# Varying a nanobody against a UrcA family protein

The target was a UrcA family protein from Pseudomonadota. Its modelled binding site combined helices, which offered both hydrophobic and charged side chains, with loops rich in acidic residues.

Target sequence: MRPLTLIAVATSIFTSVSAFAQAQPERLEFRDDVPIEVYLSLLAQVAPPARDGAEAYLAAFQSRCGRAMRTVELRRAFAEADGDPTLMAMVRASHQRDAATLQRLAAQVSCPPRS

Starting nanobody (VHH): EVQLLESGGGEVQPGGSLRLSCAASGFTFKDFLMSWYRQAPGKQREWVSTILPNGTTHYAESVKGRFTISRDNAKNTLYLQMSSLRAEDTAVYYCAAERLTLSPGSRNALIFDDYWGQGTLVTVKP

Folding the sequences together gives this model.
Amino acid sequence: MRPLTLIAVATSIFTSVSAFAQAQPERLEFRDDVPIEVYLSLLAQVAPPARDGAEAYLAAFQSRCGRAMRTVELRRAFAEADGDPTLMAMVRASHQRDAATLQRLAAQVSCPPRS
Amino acid sequence: EVQLLESGGGEVQPGGSLRLSCAASGFTFKDFLMSWYRQAPGKQREWVSTILPNGTTHYAESVKGRFTISRDNAKNTLYLQMSSLRAEDTAVYYCAAERLTLSPGSRNALIFDDYWGQGTLVTVKP
Repeated sequence: MRPLTLIAVATSIFTSVSAFAQAQPERLEFRDDVPIEVYLSLLAQVAPPARDGAEAYLAAFQSRCGRAMRTVELRRAFAEADGDPTLMAMVRASHQRDAATLQRLAAQVSCPPRS
Repeated sequence: EVQLLESGGGEVQPGGSLRLSCAASGFTFKDFLMSWYRQAPGKQREWVSTILPNGTTHYAESVKGRFTISRDNAKNTLYLQMSSLRAEDTAVYYCAAERLTLSPGSRNALIFDDYWGQGTLVTVKP
């Protein structure tokens, strides 16, 4: 659903509100044009272990699932409610500099069912 | 509480220039990755440019060399300087802010925040 200004909606919008209030796409429907390297650069600035864990996770995903993960899929894997526990464990192992654990977790990266 | 308010859109001739601004409030601007996206009528929203908290910039291939993204953390403002505008640049331009926060030690290790403005229209006249 795209924001359509319905401007005539007097504003108040709200009310009706919100009109205004709705335009936000669902996260799953958001098409993510940001290149994955840009997103990894954000992780590297904010939390270097998250970048390292994400890179290991992406490499494992490619190896096990036969395709590159899209940025929107990685964002979803980081999300608290829908997150992938394997990714989160890999981020923690990277933070602790535990390469052996990181390698074992890579073998546990699952492939989503084909849609 | 969180607001991203774009301004600076308008009509311009081909080859012209415009500077878009996005005033941010309600969050710690300097910690966020800031982006511009655009959506032409009947098309899907597409990424235009991003500037990271450390100032590193990235551009979609279609705008490299013509657009410059910048930020002023003291004024909580994101900019897009657009030059050599073309008809295909006609779109509503949106400001977006994104942040990841790492919190060690729990299954809530990352918090993802993502905010959007309402857009400003840029029209490049034939």

Every structure and binding outcome here came from computation rather than experiment. Residues are numbered sequentially along each chain, not by an antibody scheme. Each step mutated the best nanobody so far, called the reference, and was compared with it. The starting design was the first reference.

## Step 1: T50F/E98Y/L110M/F112Q

In the reference, binder T50, L110 and F112 rested against target V38, F78 and R75, respectively, while binder E98 formed a salt bridge with that arginine. Replacing all four was predicted to weaken binding. The variant could not be placed reliably on the target. The missing charge pair may have mattered, but no single mutation could be blamed.

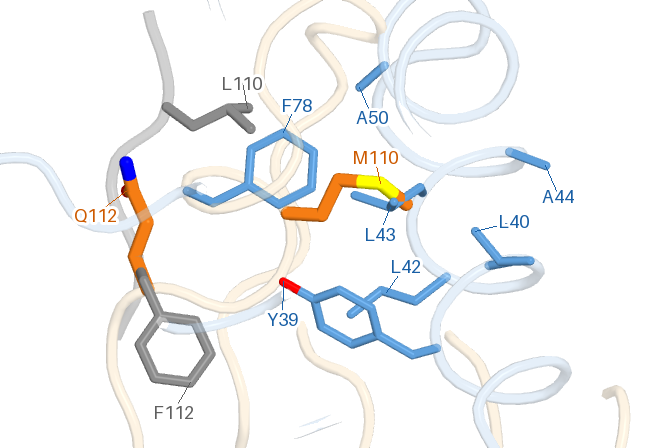
F112Q and L110M near target Y39, L42, L43 and F78, with the variant overlaid on the reference pose (old side chains gray, new orange, target blue). These views use one predicted model apiece and draw its polar contacts as dashes; the discussion ignores those that don't recur across predictions.

## Step 2: F32Y/H58Y/L100I/T101S

Binder H58 touched target V38, and L100 in CDR3 lay against target Y39, L42 and L43. Binder F32 and T101 had no consistent partners. Predicted affinity was about the same, so the reference stayed. In a shifted pose, Y58 added a hydrogen bond to target S41, and I100 traded target Y39 for V46. Similar side chains apparently did similar jobs.

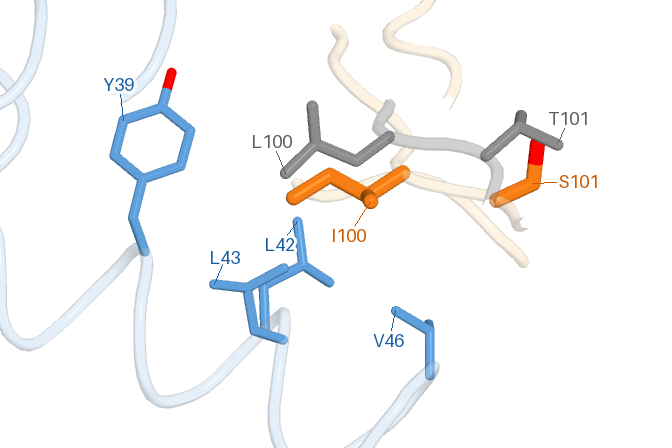
L100I and T101S with target Y39, L42, L43 and V46.

## Step 3: R107H/L110Q

Within CDR3, R107 grazed target M88 and R92, and L110 leaned on target F78. The pair of mutations left predicted binding essentially unchanged and was not kept. Polar Q110 only brushed target F78 and E80, but the nanobody shifted and its D114 gained a salt bridge to target R75, perhaps compensating.

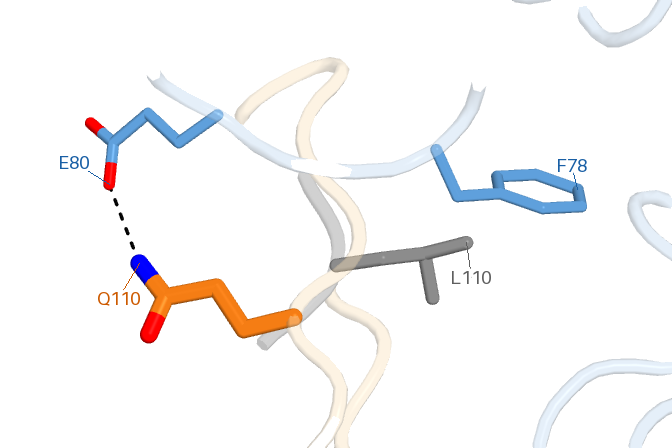
L110Q beside target F78 and E80.

## Step 4: N108D/A109M/L110G/F112Y

Binder N108, L110 and F112 contacted target E80, F78 and R75, respectively, while A109 scarcely reached target M88. Predicted affinity was lower after these mutations, and no dependable pose emerged. Aspartate near a glutamate could be repelled, and glycine offers no side chain for packing, but neither explanation was tested alone.

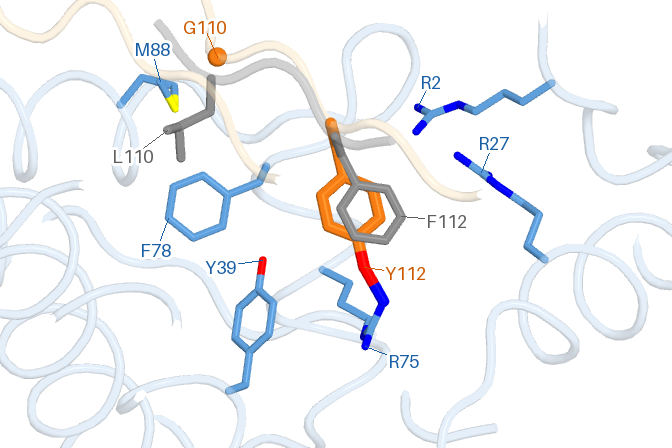
F112Y and L110G with target Y39, R75, F78 and M88.

## Step 5: H58Q

H58 in CDR2 sat against target V38. Changing it to glutamine was predicted to impair binding. The resulting pose was uncertain, but a flat ring may suit this spot better than a flexible amide, which would fit the tolerance of tyrosine in step 2.

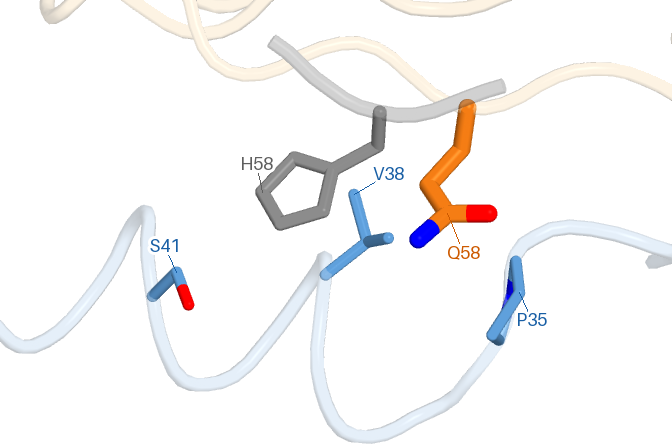
H58Q near target P35, V38 and S41.

## Step 6: L52K/H58Y/E98W/S106Q

Binder L52 and H58 touched target S41 and V38, E98 paired with target R75, and S106 made a backbone hydrogen bond to target R92. This combination was predicted to weaken binding, and it gave no trustworthy pose. As in step 1, a bulky aromatic had replaced the glutamate, a plausible cause among several.

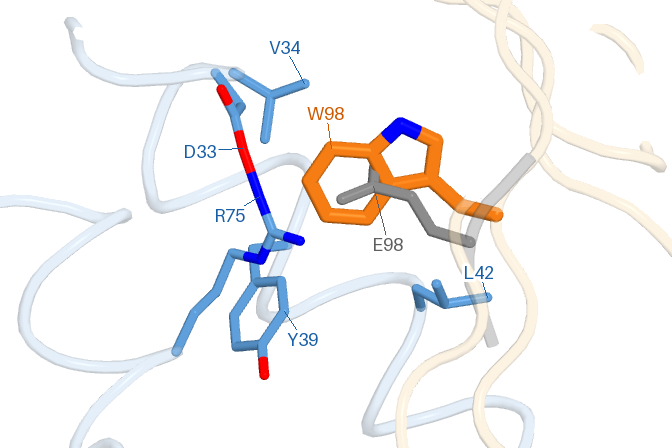
E98W among target D33, V34, Y39, L42 and R75.

## Step 7: L33M/R107D/A109H/F112Y

L33 in CDR1 met target L42, and binder F112 lay along target R75. Binder R107 and A109 skimmed target M88, with R107 also near target R92. Predicted affinity was much higher, and this variant became the reference.

M33 kept the contact with target L42, H109 settled against target E80, and Y112 added a hydrogen bond to target R75. D107 stayed at the fringe of target R92, where a negative charge may be more welcome than a positive one. The gain belonged to the set as a whole.

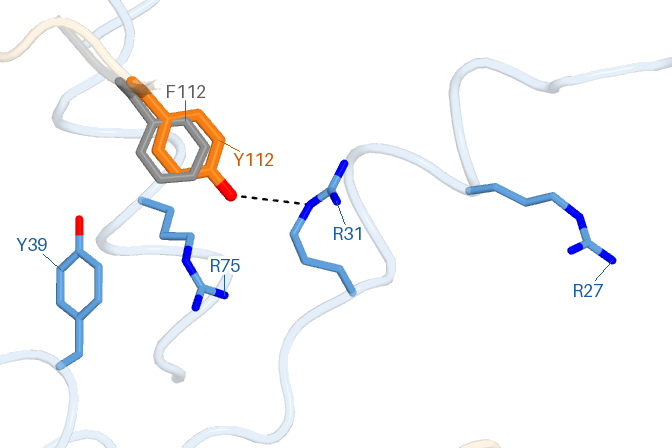
F112Y with target R27, R31, Y39 and R75.

## Step 8: D31N/H58Y/Y112F/D114E

Binder D31 had no regular partner, H58 touched target V38, Y112 hydrogen-bonded to target R75, and D114 grazed target L28. The mutations made little difference to predicted binding and were dropped. Y58 again bonded to target S41, while F112 gave up the hydrogen bond but contacted target R75, F78 and A79. Gains and losses may have cancelled in the shifted pose.

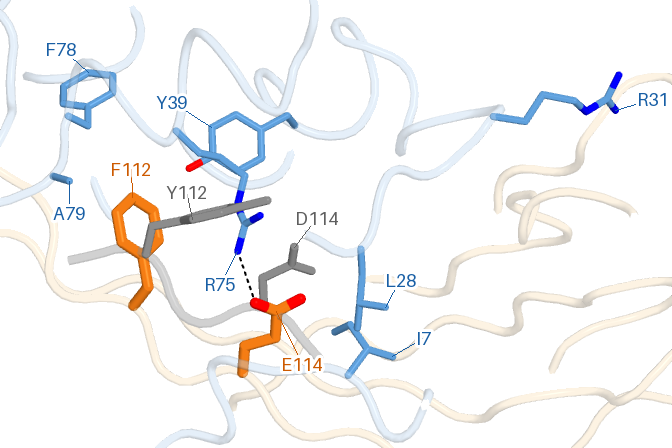
Y112F and D114E near target L28, R75, F78 and A79.

## Step 9: L52T/L110Y

Binder L52 covered target S41, L42 and Q45, and L110 rested on target F78. Replacing both leucines was predicted to impair binding. The shorter T52 hardly reached target Q45, and Y110 moved to target A47 and V91, hydrogen-bonding to target H95. Binder T50 and N54 also lost contacts, suggesting that the new pose loosened CDR2.

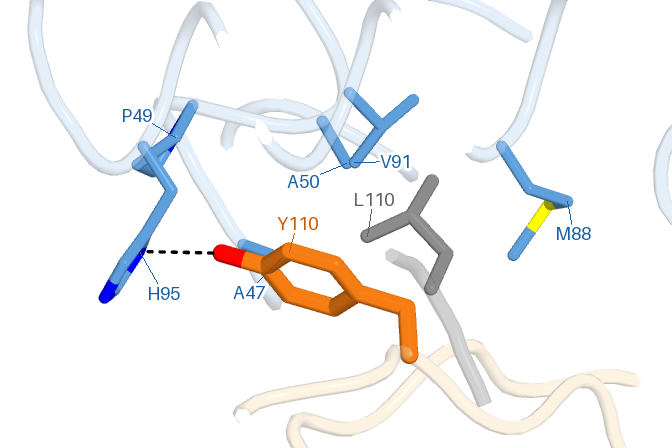
L110Y with target A47, V91 and H95, the old binder overlaid on the new pose.

## Step 10: S35A

Binder S35 made only glancing contact with target V34. With alanine there, predicted affinity was lower. A35 had no stable target contact, and binder H109 lost its packing against target E80. The hydroxyl might support the nanobody's local structure, but the contacts did not clearly explain the result.

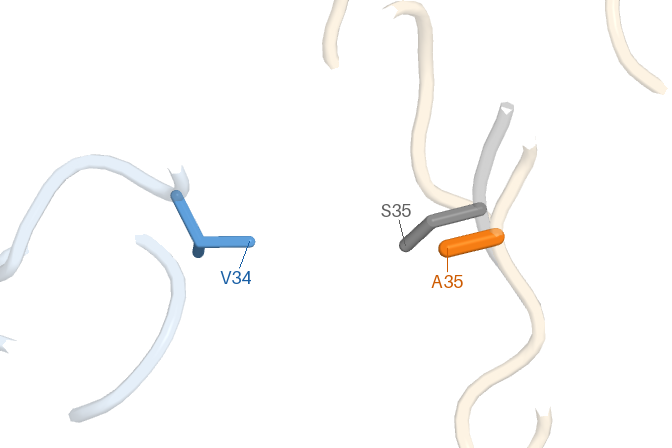
S35A beside target V34.

## Step 11: Y112F

Binder Y112 both lay against target R75 and hydrogen-bonded to it. Removing its hydroxyl was predicted to strengthen binding, making this the new reference. F112 kept the packing, and a shift in pose let framework Y37 hydrogen-bond to target D33.

The tyrosine's hydrogen bond was evidently dispensable, perhaps because it did not repay the cost of taking a hydroxyl out of water. This reversal also traced the gain in step 7 to L33M/R107D/A109H as a group.

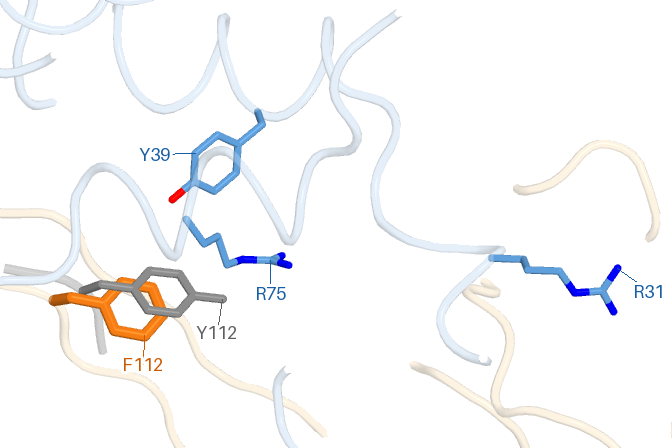
Y112F with target R31, Y39 and R75.

## Step 12: D107G/H109A

Binder D107 brushed target M88 and R92, while H109 sat against target E80. Shrinking both was predicted to weaken binding sharply. G107 made a backbone hydrogen bond to target R92 and A109 still touched target E80, but binder Y37 lost its bond to target D33. These modest changes did not explain so large a drop, though at least one removed side chain seemed valuable here.

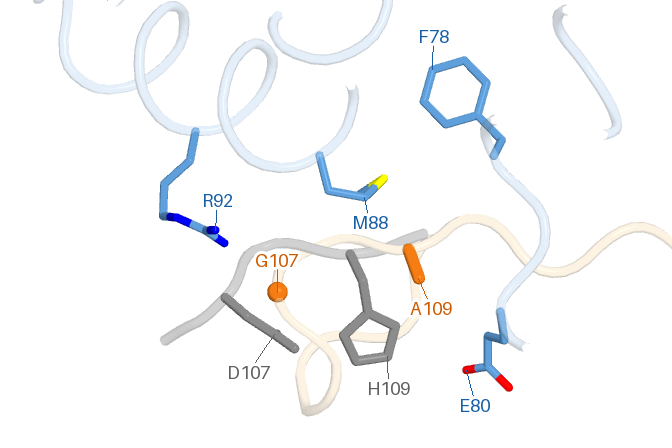
H109A and D107G near target F78, E80, M88 and R92.

## Step 13: S35W/F112E

Binder S35 lay at the edge of target V34, and F112 leaned on target R75. The double mutant had lower predicted affinity. Its new contacts looked attractive: W35 reached target V34 and L42, and E112 formed a salt bridge with target R75. However, the pose shifted, and fitting in a tryptophan or a second acid near that arginine may have cost more than it returned.

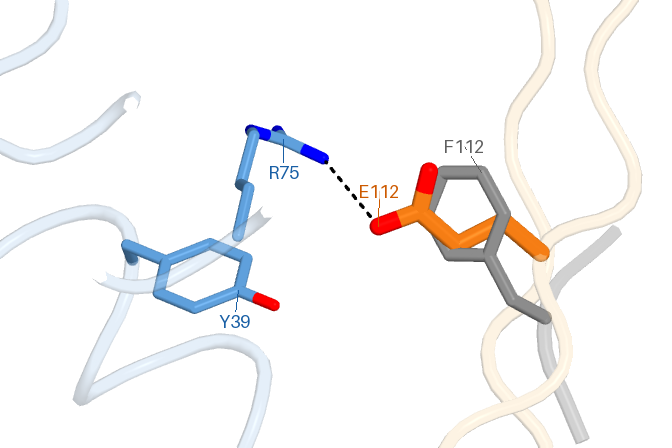
F112E beside target Y39 and R75.

## Step 14: T50D

In this reference, binder T50 lightly touched target V34 and V38. Aspartate was predicted to impair binding severely. D50 only grazed target V38, and the nanobody moved so that its Y37 and E98 engaged target R31. The likely problem was a charge beside valines, which can restrict its access to water while offering no polar partner.

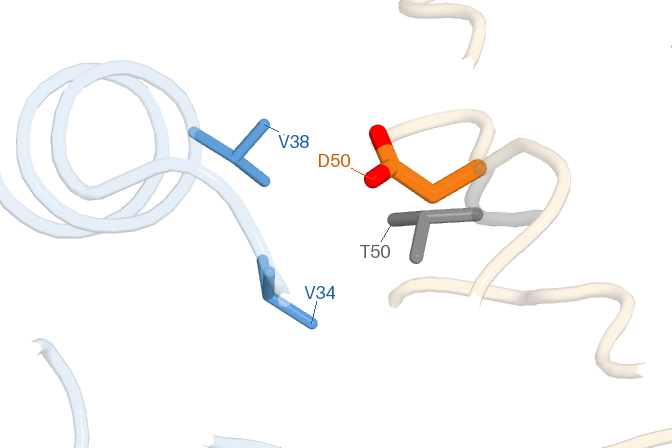
T50D with target V34 and V38.

## Step 15: L110F/F112P

Binder L110 contacted target A50 and F78, and F112 rested on target R75. Together, the mutations were predicted to improve binding, and both entered the reference.

F110 spread across a hydrophobic patch formed by target L43, V46, A47, A50 and F78, while P112 merely skimmed target A79. In the adjusted pose, binder N108 reached target V91, and H109 hydrogen-bonded to the target backbone at F78. The larger ring probably filled the patch better, and proline may have helped shape the loop, but their effects were not separated.

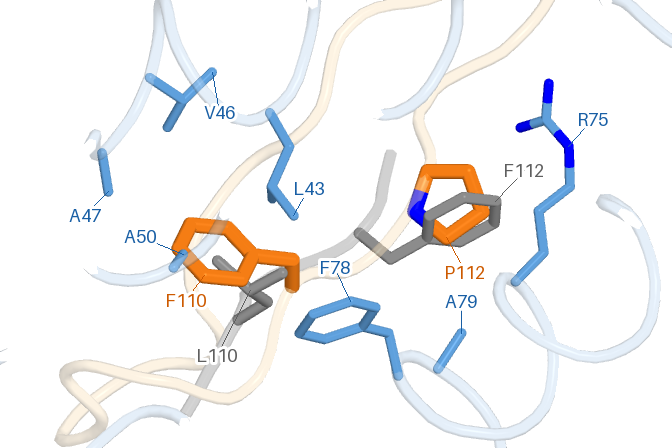
L110F and F112P among target L43, V46, A47, A50, R75, F78 and A79.

## Step 16: H109S/P112F

Binder H109 now hydrogen-bonded to the backbone of target F78, A79 and A81 and touched target D82, while P112 made little contact. Predicted affinity was lower with serine and phenylalanine in their places. S109 touched target E80 without those bonds, and F112 returned to target R75. Binder F110 lost target V46 and N108 lost target V91, suggesting a poorer fit across the loop.

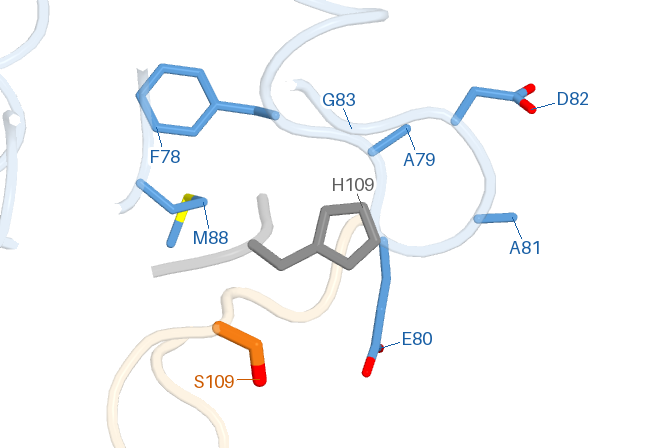
H109S near target residues F78 through G83 and M88.

## Step 17: T50L/H109Y

Binder T50 sat against target V38, and H109 held the target backbone around A79. Enlarging both was predicted to weaken binding greatly. L50 contacted target V34 and V38, while Y109 left the backbone site for target V91 and H95. Binder L100 lost target Y39 and L42, so the added bulk may have pulled the nanobody away from its central contacts.

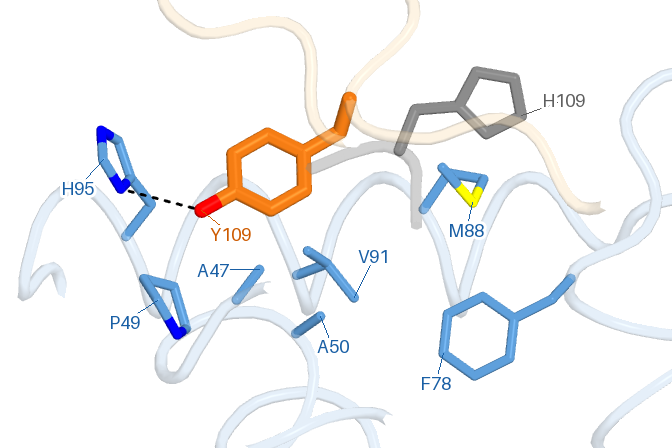
H109Y with target F78, M88, V91 and H95.

## Step 18: T57I/N108G/H109A/F110L

Binder T57 had no lasting contact, N108 engaged target M88 and V91, H109 bonded to the target backbone, and F110 filled the hydrophobic patch. Predicted binding was roughly unchanged by these mutations, and the reference was retained.

I57 still had no partner, G108 made only faint contacts, and A109 touched target D82. L110 lay against target F78 and formed a backbone-to-backbone hydrogen bond with it, as did framework W47 with target R31. This alternative fit may have offset the lost side-chain contacts.

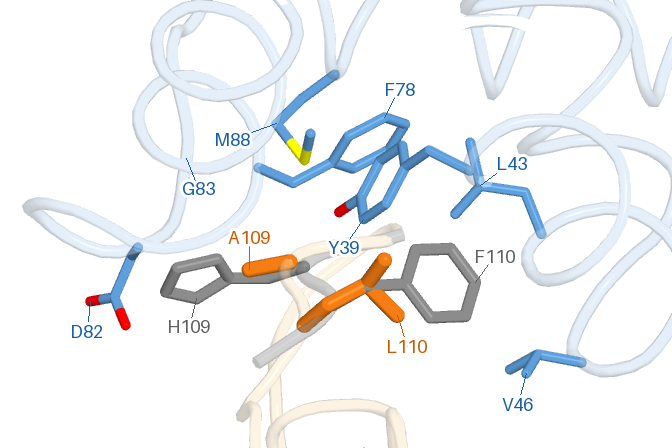
F110L and H109A near target L43, V46, F78 and D82.

## The final design and what this target wants

The best design came from step 15. It carried L33M/R107D/A109H/L110F/F112P, and its predicted affinity was much higher than that of the start.

Final sequence: EVQLLESGGGEVQPGGSLRLSCAASGFTFKDFMMSWYRQAPGKQREWVSTILPNGTTHYAESVKGRFTISRDNAKNTLYLQMSSLRAEDTAVYYCAAERLTLSPGSDNHFIPDDYWGQGTLVTVKP

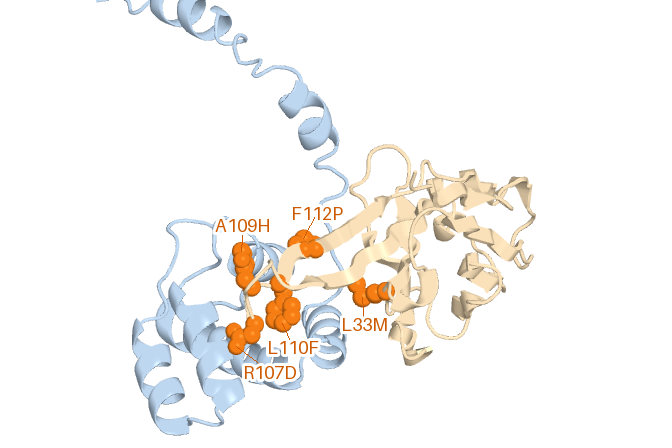
The final complex, with the target pale blue, the binder pale orange and side chains that differ from the start as orange spheres.

The predictions favored a hydrophobic center: binder M33 and L100 around target L42, and an aromatic F110 on the patch between target L43 and F78. Polar residues bordered it. Binder E98 paired with target R75, N54 bonded to target Q45, and N108 and H109 bonded to the target backbone. Smaller residues at binder positions 108 to 110 held level when introduced together, so that stretch is best judged as a unit. Acidic D107 and rigid P112 belonged to favored combinations, though neither was tested alone.

Near target V34 and V38, alongside framework W47, the predictions favored serine at binder position 35, small and uncharged threonine at 50, and a ring at 58. Leucine at 52 covered target S41 and L42.

They disfavored aspartate at binder position 50, alanine at 35 and glutamine at 58, and preferred phenylalanine to tyrosine at 112. Aromatics at 98 and tyrosine at 109 or 110 also fared poorly, although only alongside other mutations. An added hydrogen bond or salt bridge was, by itself, no guarantee of higher predicted affinity.